# Editing an antibody Fv against a tail assembly chaperone

Target, a tail assembly chaperone from Thermodesulfobacteriota: MSQRKFRRAQQKSGKPQSQPQPSPSTTHQPSVQALVWYKEEHWLTLKEMFVDGDMLPASFDDWLTRAEKMKKDAEAAGDAVIKVFIDPETFPGWCESKGLPMDSEARSQLAIEVAQAQSFSV

Starting Fv, with heavy (HC) and light (LC) chains each numbered sequentially: VH: QVQLVQSGAEVKKPGSSVKVSCKASGYTFNIASISWVRQAPGQGLEWMGRIDPNYGTTNYAQKFQGRVTITADKSTSTAYMELSSLRSEDTAVYYCARPDLLGDGPNILSYWGQGTTVTVSS VL: QSVLTQPPSASGTPGQRVTISCSGSSSNFGDLWINWYQQLPGTAPKLLIYDDKYTPRGVPDRFSGSKSGTSASLAISGLQSEDEADYYCAAWIKKTYAWVFGGGIKLTVL

Predicted complex (target, then binder):
């Protein structure tokens, strides 16, 4: 039984997508970015309510400047943005039902759930 | 509390593959990405890539394109990094890390695993 | 050509204030939120500063961060021998979904 060498097919070299010049790591596919948002009238109440409220910016205006930049950056990356407003009347009950403290991770989980629900409604 | 616990040290030969695990606990696994960062002896931190467990999407640094595969298993709250075609220069400590969502802001790699030493030698 | 550039080393004496720098190109640097990490030998990096200037809980207030123009700084006041470590600046690049780290700076406490 003779051993034979087989040439490798060039099939993998034929991928059609050309690489972008500045960041060829992977192509980011557009997604929905759910961003936690606040109404100004809720800011003080929520900040005092959150277990991590001292980690938020000191003022609503500072928070808004930061949040608007995050939204612009996500849109520049090709993502659609959904603002998910945290409601001080309903958020505590939602956290209790999930067994979560009222912190950034709970807010992020709520935002993900809201974005997923809106995707189904289309 | 958030914990990331990695698999044990590995000794590998050139040309082989390694798969490092990162088991997450203390949070809802899909709310935060998992990044992999390595550090060769005497060298700096080098980001390798990430996965978003919610959507299964990945992004890889160009240097590792074609050699790295990052996956996640939601049922076990575990992320994996597999690096193929190993070379001696892949000898490093490999870390998993996830962001803390402090202030609802951008990703901030706050939680790090203990590291996994991978030694590639003949 | 790194997005974030750090000098390779710095030194200070106990009790003094030291400033560690991180710089980038003018076209992109102002849009970044700069984080700072301390790495003690044989350990994982520890977050010291996030979003240019904020400190996480449990980080002593003698660590502070600032950013101006194309440069960011980590200041350490009341320098202690246990501050001898490697220090990295880092940023998340949303457009490419990638983290970048500076090359790191070895701080020696003399």
């Amino acid at each position: 039984m003779s051993q034979r060498k087989f040439r490798r097919a060039q099939q993998k070299s034929g991928k059609p997508q050309s690489q972008p010049q500045p960041s060829p790591s992977t192509t980011h596919q557009p997604s929905v970015q759910a961003l936690v948002w606040y109404k100004e009238e809720h800011w003080l109440t929520l900040k005092e309510m959150f277990v991590d409220g001292d980690m938020l910016p000191a003022s609503f205006d500072d928070w808004l400047t930061r949040a608007e930049k995050m939204k612009k950056d996500a849109e520049a990356a090709g993502d659609a943005v959904i603002k998910v407003f945290i409601d001080p009347e309903t958020f505590p009950g939602w956290c209790e039902s999930k067994g979560l403290p009222m912190d950034s991770e709970a807010r992020s989980q709520l935002a993900i759930e809201v974005a997923q629900a809106q995707s189904f409604s289309v | 509390q958030v914990q990331l616990v990695q698999s044990g040290a590995e000794v590998k030969k050139p040309g082989s593959s390694v798969k490092v695990s990162c088991k997450a606990s203390g949070y809802t696994f899909n709310i935060a990405s998992i990044s992999w960062v390595r550090q060769a002896p005497g060298q700096g931190l080098e980001w390798m890539g990430r996965i978003d467990p919610n959507y299964g999407t990945t992004n890889y640094a160009q240097k590792f394109q074609g050699r790295v595969t990052i996956t996640a298993d939601k049922s076990t709250s575990t992320a994996y990094m597999e690096l193929s075609s190993l070379r001696s220069e892949d000898t490093a400590v490999y870390y998993c890390a996830r962001p803390d969502l402090l202030g609802d802001g951008p990703n901030i790699l706050s939680y790090w695993g203990q590291g996994t030493t991978v030694t590639v030698s003949s | 050509q790194s997005v974030l550039t750090q000098p390779p080393s710095a030194s200070g004496t106990p009790g003094q204030r030291v400033t560690i720098s991180c710089s980038g190109s003018s076209s992109n640097f102002g849009d970044l939120w700069i984080n700072w990490y301390q790495q003690l030998p044989g350990t994982a990096p520890k977050l010291l500063i996030y979003d240019d200037k904020y400190t996480p809980r449990g980080v002593p207030d003698r660590f502070s961060g600032s950013k101006s123009g194309t440069s960011a700084s980590l200041a350490i006041s009341g320098l202690q021998s246990e501050d001898e470590a490697d220090y990295y600046c880092a940023a998340w690049i949303k457009k490419t979904y990638a983290w970048v780290f500076g090359g790191g700076i070895k701080l020696t406490v003399l």

All structures and outcomes here are computed predictions, not measurements.

## HC G105S/LC K94P

This variant is predicted to be beneficial. In CDR-L3, proline keeps the lysine's contact with target D73 but gives up A74 and a hydrogen bond to Q33. In CDR-H3, serine only grazes target R66 and M70, as glycine did. The Fv resettles, bringing LC Y97 against target A77. Proline may help by stiffening its loop, though neither edit can be credited alone. Both enter the working design.

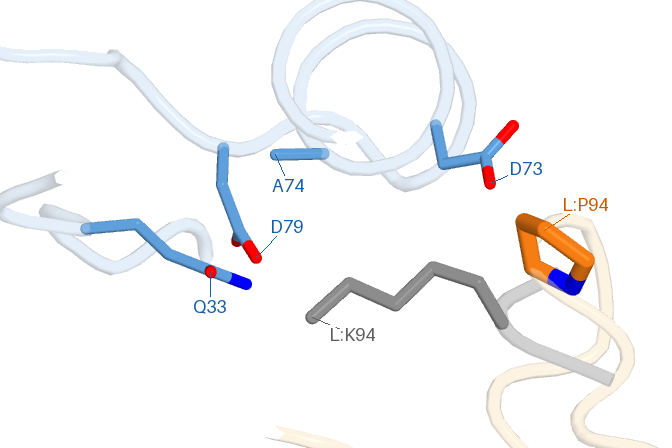
LC K94P, with the old side chain gray, the new one orange, and target Q33, D73, A74 and D79 blue. Dashes in these pictures mark polar contacts in a single prediction; the description keeps to bonds found in a majority of the models.

## LC Y50L/P94V

These edits yield a much looser predicted binder. The framework tyrosine LC Y50 rests against target M55, whereas leucine merely brushes target R66. Valine preserves the contact with target D73, but LC W33 loses target M70. Poorer packing around both methionines may explain the drop. Neither edit is kept.

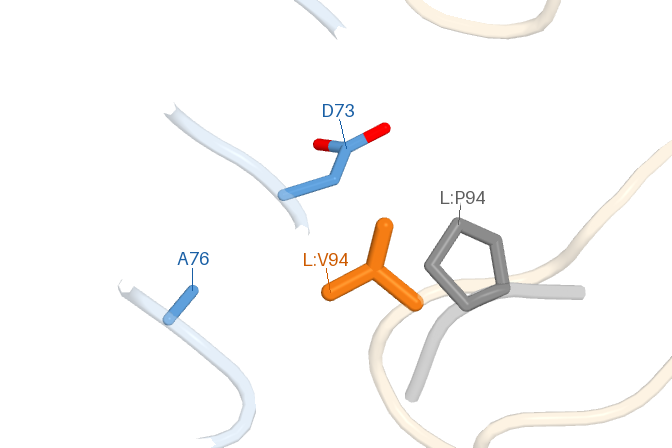
LC P94V beside target D73 and A76.

## HC T57S/I108S

After these edits, the Fv is expected to hold the target more tightly than the working design does. Neither position, in CDR-H2 and CDR-H3 respectively, touches the target consistently before or after. The binding geometry changes, but direct contacts do not explain the gain. Both serines are carried forward.

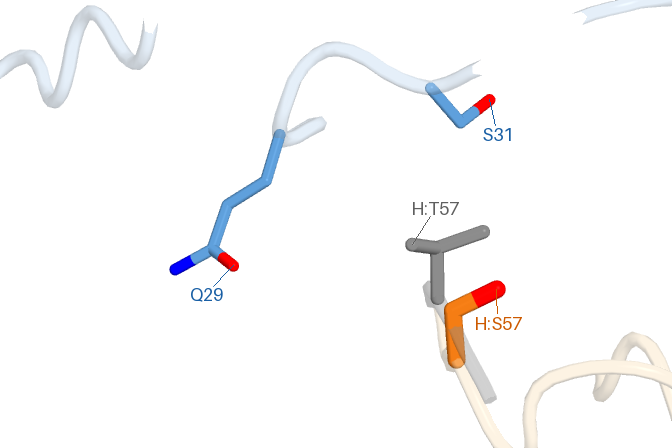
HC T57S with target Q29 and S31.

## LC T55R

Prediction places this variant level with the working design. Threonine and arginine alike only skim target M55 from CDR-L2, and the added charge finds no partner. Threonine stays.

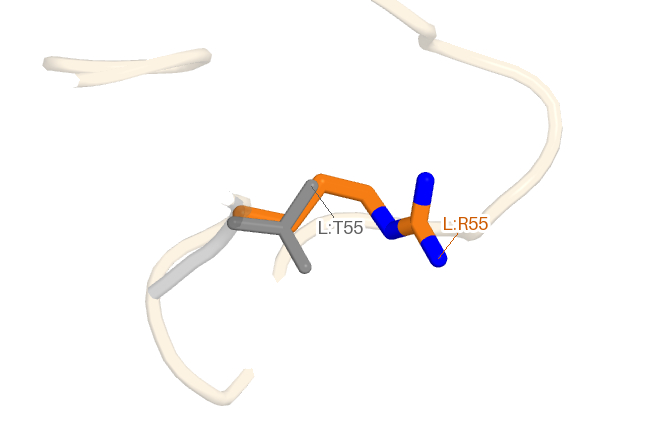
LC T55R, with no target residue near enough to draw.

## LC W33F

With this edit in the sequence, predicted affinity is lower. The CDR-L1 tryptophan spans target R66, K69 and M70, while the smaller phenylalanine reaches only the first two. HC P106 picks up target M70 and the HC G103 backbone bonds to target R66, apparently without making up for the broad indole ring. Tryptophan is retained.

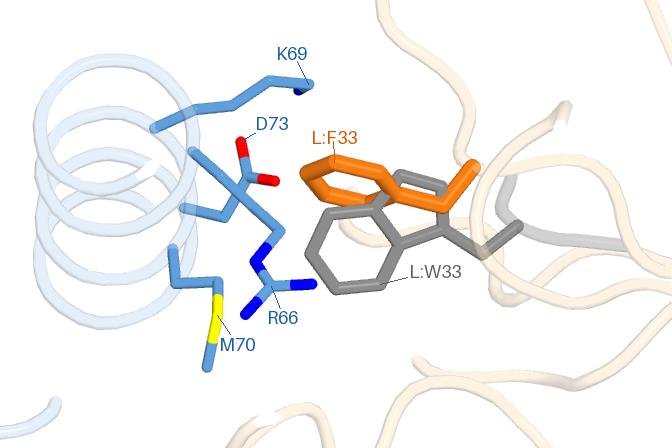
LC W33F among target R66, K69, M70 and D73.

## HC G103L/S105N

Under these CDR-H3 edits, the modelled interface becomes neither stronger nor weaker. Two marginal positions gain real contacts: leucine with target L56, P57 and R66, and asparagine with target M70. However, packing is lost between HC T28 and target Q109, and between LC Y50 and target M55. Gains and losses may cancel, and the pair is set aside.

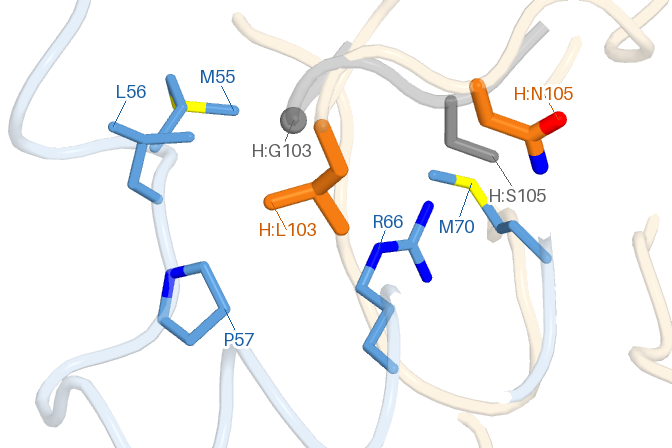
HC G103L/S105N with target M55, L56, P57, R66 and M70.

## HC N54D

The computed verdict on this CDR-H2 edit is detrimental. Aspartate hydrogen-bonds to target Q116 just as asparagine does, so the contacts do not explain the loss. One possibility is the greater cost of stripping water from a charged group that gains no salt bridge. Asparagine remains.

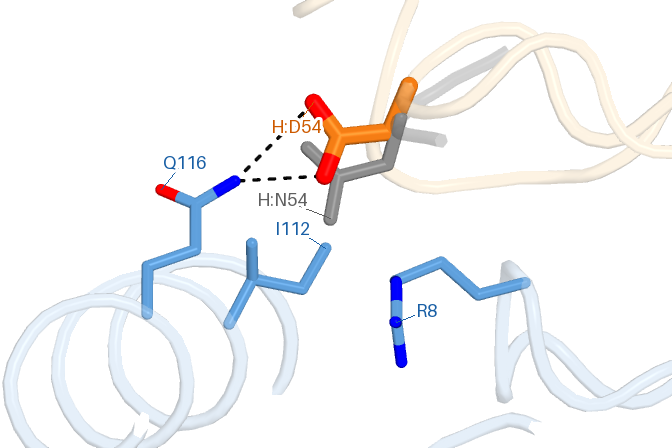
HC N54D near target R8, I112 and Q116.

## LC R57K

Applied to the working design, this edit yields a looser predicted binder. The CDR-L2 arginine forms both a salt bridge with target D54 and a hydrogen bond to the target V51 backbone. Lysine makes neither and only grazes target M55, although LC Y50 gains a bond to that residue's backbone. Charge alone seems unable to replace the branched guanidinium group, and arginine stays.

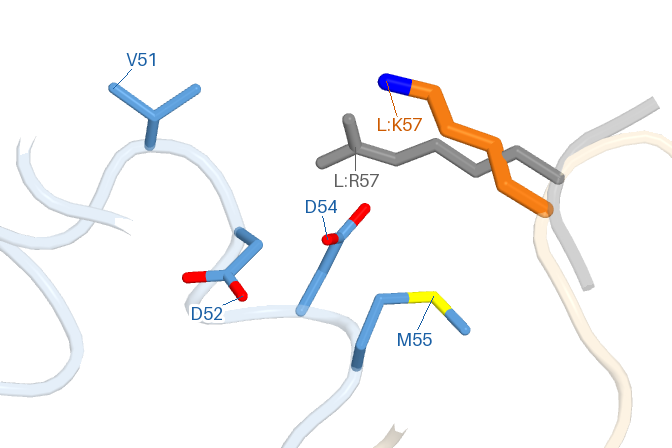
LC R57K with target V51, D52, D54 and M55.

## HC S105Y

After this edit, the modelled Fv holds the target more loosely. Where serine makes little contact, tyrosine lies against target L35, A67 and M70 and bonds to the target V36 backbone. Meanwhile the Fv moves, and LC W33 loses target R66. Accommodating the ring may cost more than its contacts return. Serine is kept.

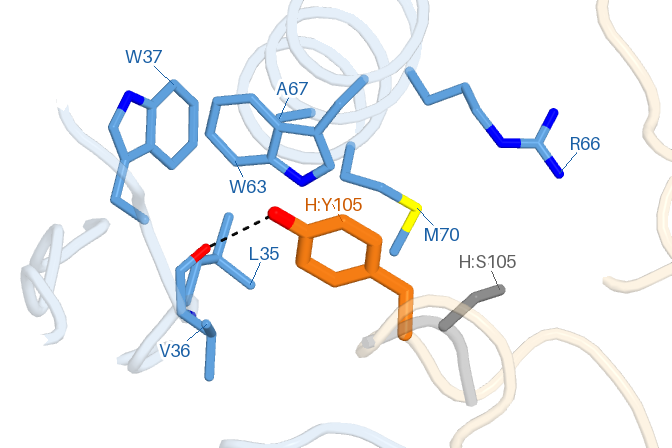
HC S105Y amid target residues including L35, V36, R66, A67 and M70.

## HC R98K/LC P94Q

Prediction puts this variant far below the working design. In CDR-H3, lysine loses the arginine's salt bridge with target E105 and finds no lasting substitute, while glutamine still meets target D73. Some contacts form elsewhere, but HC T28 loses its packing with target Q109 and HC N59 its bond to target H28. The broken salt bridge is a plausible cause, though the pairing leaves this uncertain. Both edits are dropped.

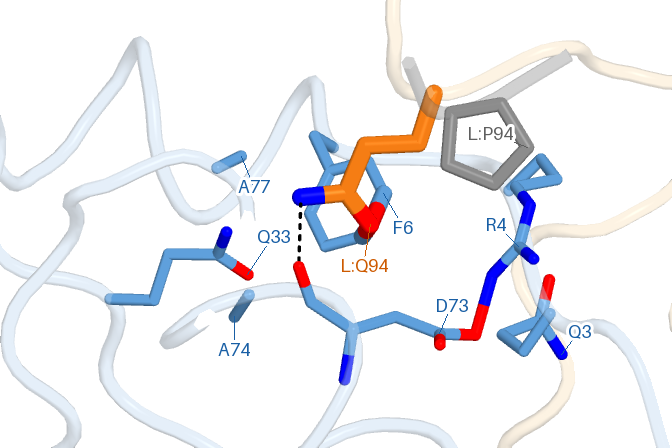
LC P94Q, with the old binder overlaid on the new pose, near target Q33, D73, A74 and A77.

## HC N59L/LC A98M

Once these edits are in place, expected affinity is much lower. The CDR-H2 asparagine hydrogen-bonds to target H28 and the target T27 backbone. Leucine still touches H28 but can form neither bond. In CDR-L3, methionine adds only glancing contact with target S25 and T26. The lost bonds offer the likeliest explanation, although neither edit is tested alone. Neither is adopted.

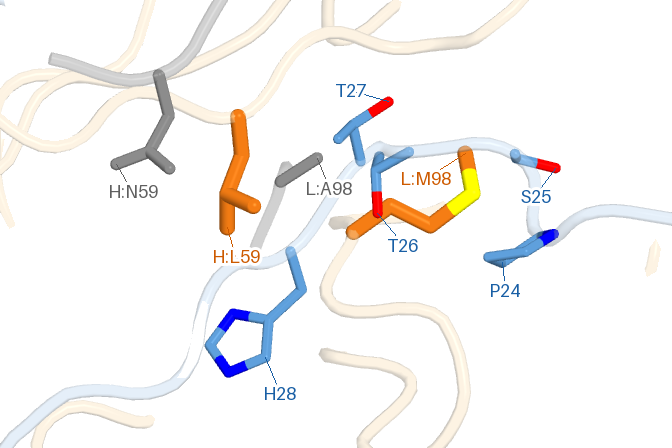
HC N59L/LC A98M along target P24 through H28.

## LC R57I

Under this edit, the predicted interface weakens. Isoleucine settles against target M55 but forfeits the polar links to target D54 and V51. As with lysine, losing those links appears to outweigh what is gained, so arginine remains.

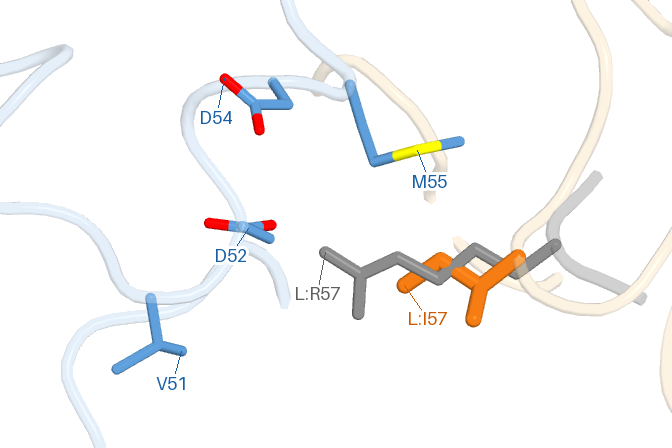
LC R57I with target V51, D52, D54 and M55.

## HC S110G

This CDR-H3 variant is computed to be beneficial. Neither serine nor glycine engages the target steadily, suggesting an indirect effect of glycine's backbone freedom. LC Y50 gains a hydrogen bond to the target M55 backbone, and HC D100 no longer sits near the like-charged target E105. Each change also occurs in weaker variants, so neither fully explains the gain. Glycine joins the working design.

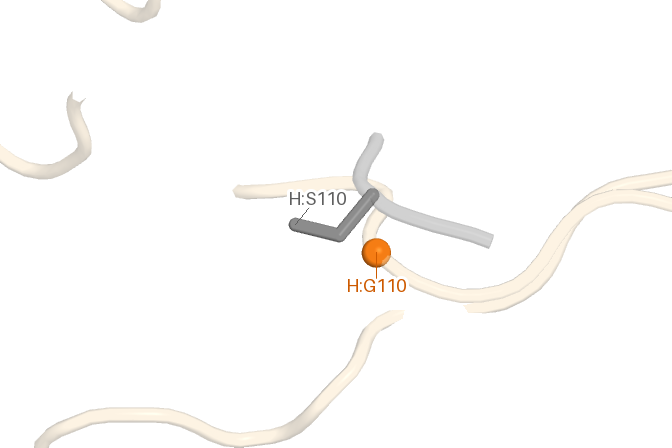
HC S110G, with no target residue close enough to show.

## LC P94Y

This edit yields a predicted binder about equivalent to the working design. Tyrosine extends the contact from target D73 to M70 and A74, and LC Y54 meets target P57, but HC N59 loses its bond to target T27. The position seems to tolerate bulk without profiting from it. Proline stays.

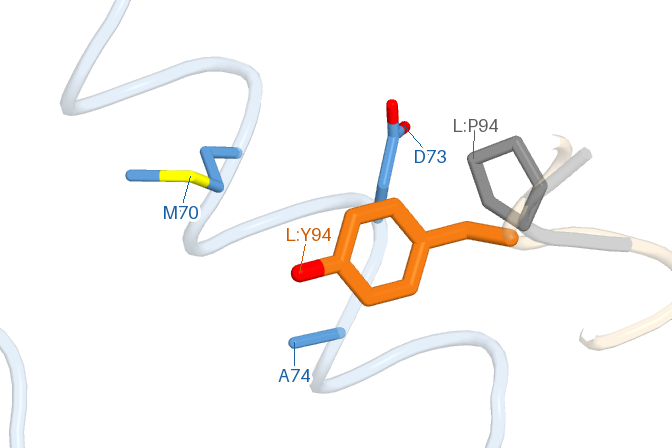
LC P94Y beside target M70, D73 and A74.

## HC G103L/LC W33D

After these edits, the Fv is predicted to hold on about as tightly as the working design. Leucine again reaches target L56, P57 and R66, while aspartate trades tryptophan's broad packing for a salt bridge with target K69. HC L102 and LC Y50 both lose target M55. The salt bridge or the leucine may compensate for the missing indole in a way phenylalanine alone does not. The pair is not kept.

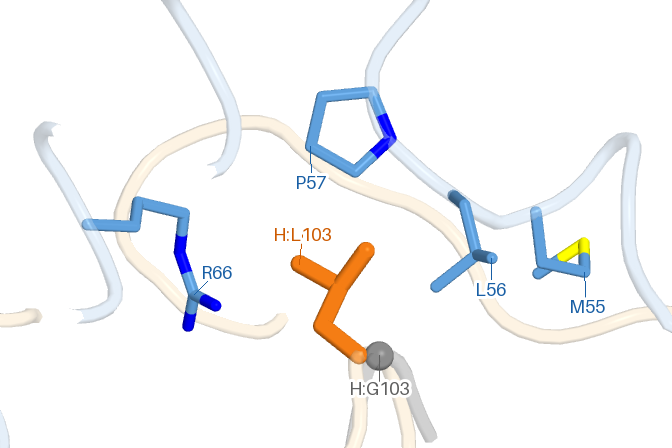
HC G103L with target M55, L56, P57 and R66.

## HC T28G/S57T

Computation ranks this variant level with the working design. Glycine in CDR-H1 gives up packing and a hydrogen bond with target Q109, and the restored HC T57 just brushes target Q29 and S31. HC I31 gains target S108, while bonds to target T27 and Q33 disappear. The contacts do not clearly explain why these losses are tolerated. The working design is unchanged.

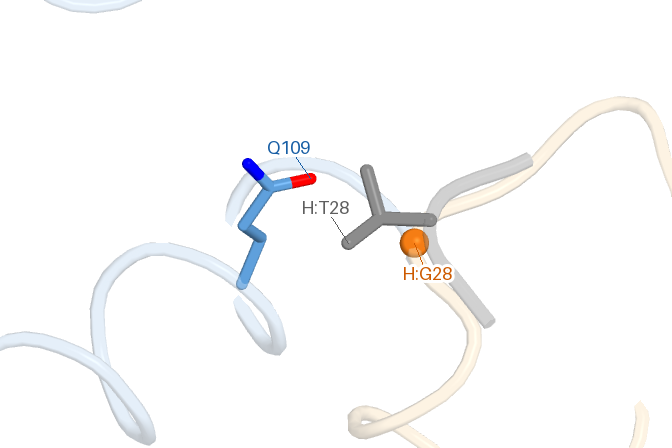
HC T28G beside target Q109.

## HC N107H/LC Y54F

With these edits, expected affinity is essentially unchanged. Histidine in CDR-H3 skims target M70 as asparagine does, and phenylalanine in CDR-L2 loses only a faint contact with target P57. HC N59 also loses its bond to target T27. Both edited positions appear peripheral, and neither edit is retained.

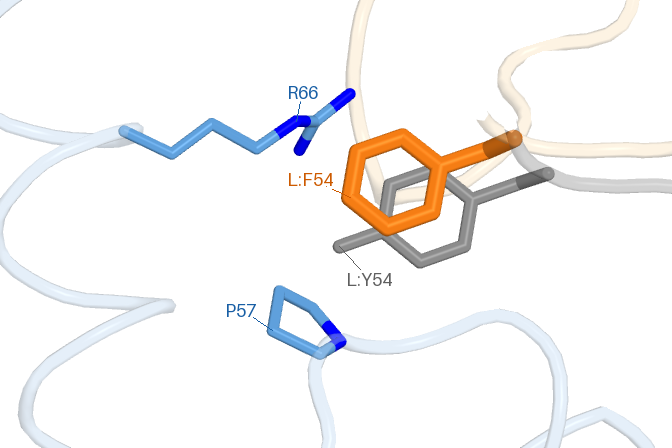
LC Y54F with target P57 and R66.

## HC T57S/G105S/I108S/S110G with LC K94P

The best design overall carries these five edits: VH: QVQLVQSGAEVKKPGSSVKVSCKASGYTFNIASISWVRQAPGQGLEWMGRIDPNYGSTNYAQKFQGRVTITADKSTSTAYMELSSLRSEDTAVYYCARPDLLGDSPNSLGYWGQGTTVTVSS VL: QSVLTQPPSASGTPGQRVTISCSGSSSNFGDLWINWYQQLPGTAPKLLIYDDKYTPRGVPDRFSGSKSGTSASLAISGLQSEDEADYYCAAWIPKTYAWVFGGGIKLTVL

It ranks far above the starting Fv, and its interface is predicted with confidence.

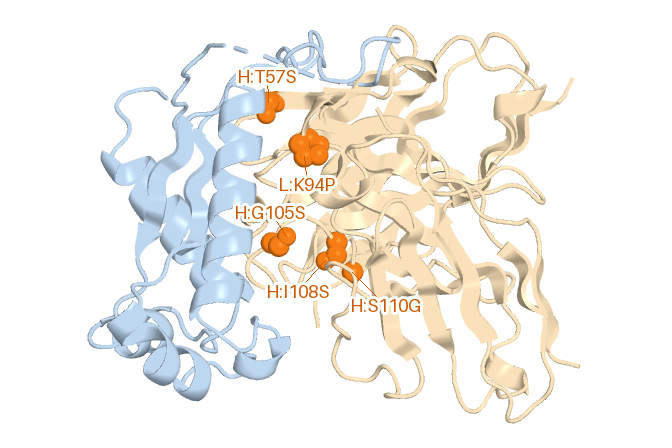
The final complex, with the target pale blue, the binder pale orange and side chains that differ from the start as orange spheres.

## What this target wants from a binder

The predictions favor arginines opposite the target's acidic residues: LC R57 at D54 and, on the evidence of a paired edit, HC R98 at E105. They favor neutral amides in CDR-H2, with HC N54 at target Q116 and probably HC N59 at target H28. Aromatic rings suit the target's methionines, with LC W33 covering R66, K69 and M70, and LC Y50, also changed only in a pair, against M55.

Other modelled contacts are never varied. These include the hydrophobic HC I31 and L102 at target I112 and M55 respectively, the acidic HC D104 at target Y38 and R107, and the aromatic LC Y97 at target H28, Q33, A77 and D79.

Around this core, the favored design has small residues at HC 57, 105, 108 and 110, which make little or no target contact, and LC 94 accepts proline or tyrosine. The predictions argue against replacing either arginine with lysine, putting aspartate at HC 54, trading polar links for aliphatic packing, shrinking LC W33 without compensation, or placing tyrosine at HC 105. Added contact area alone does not reliably improve predicted binding.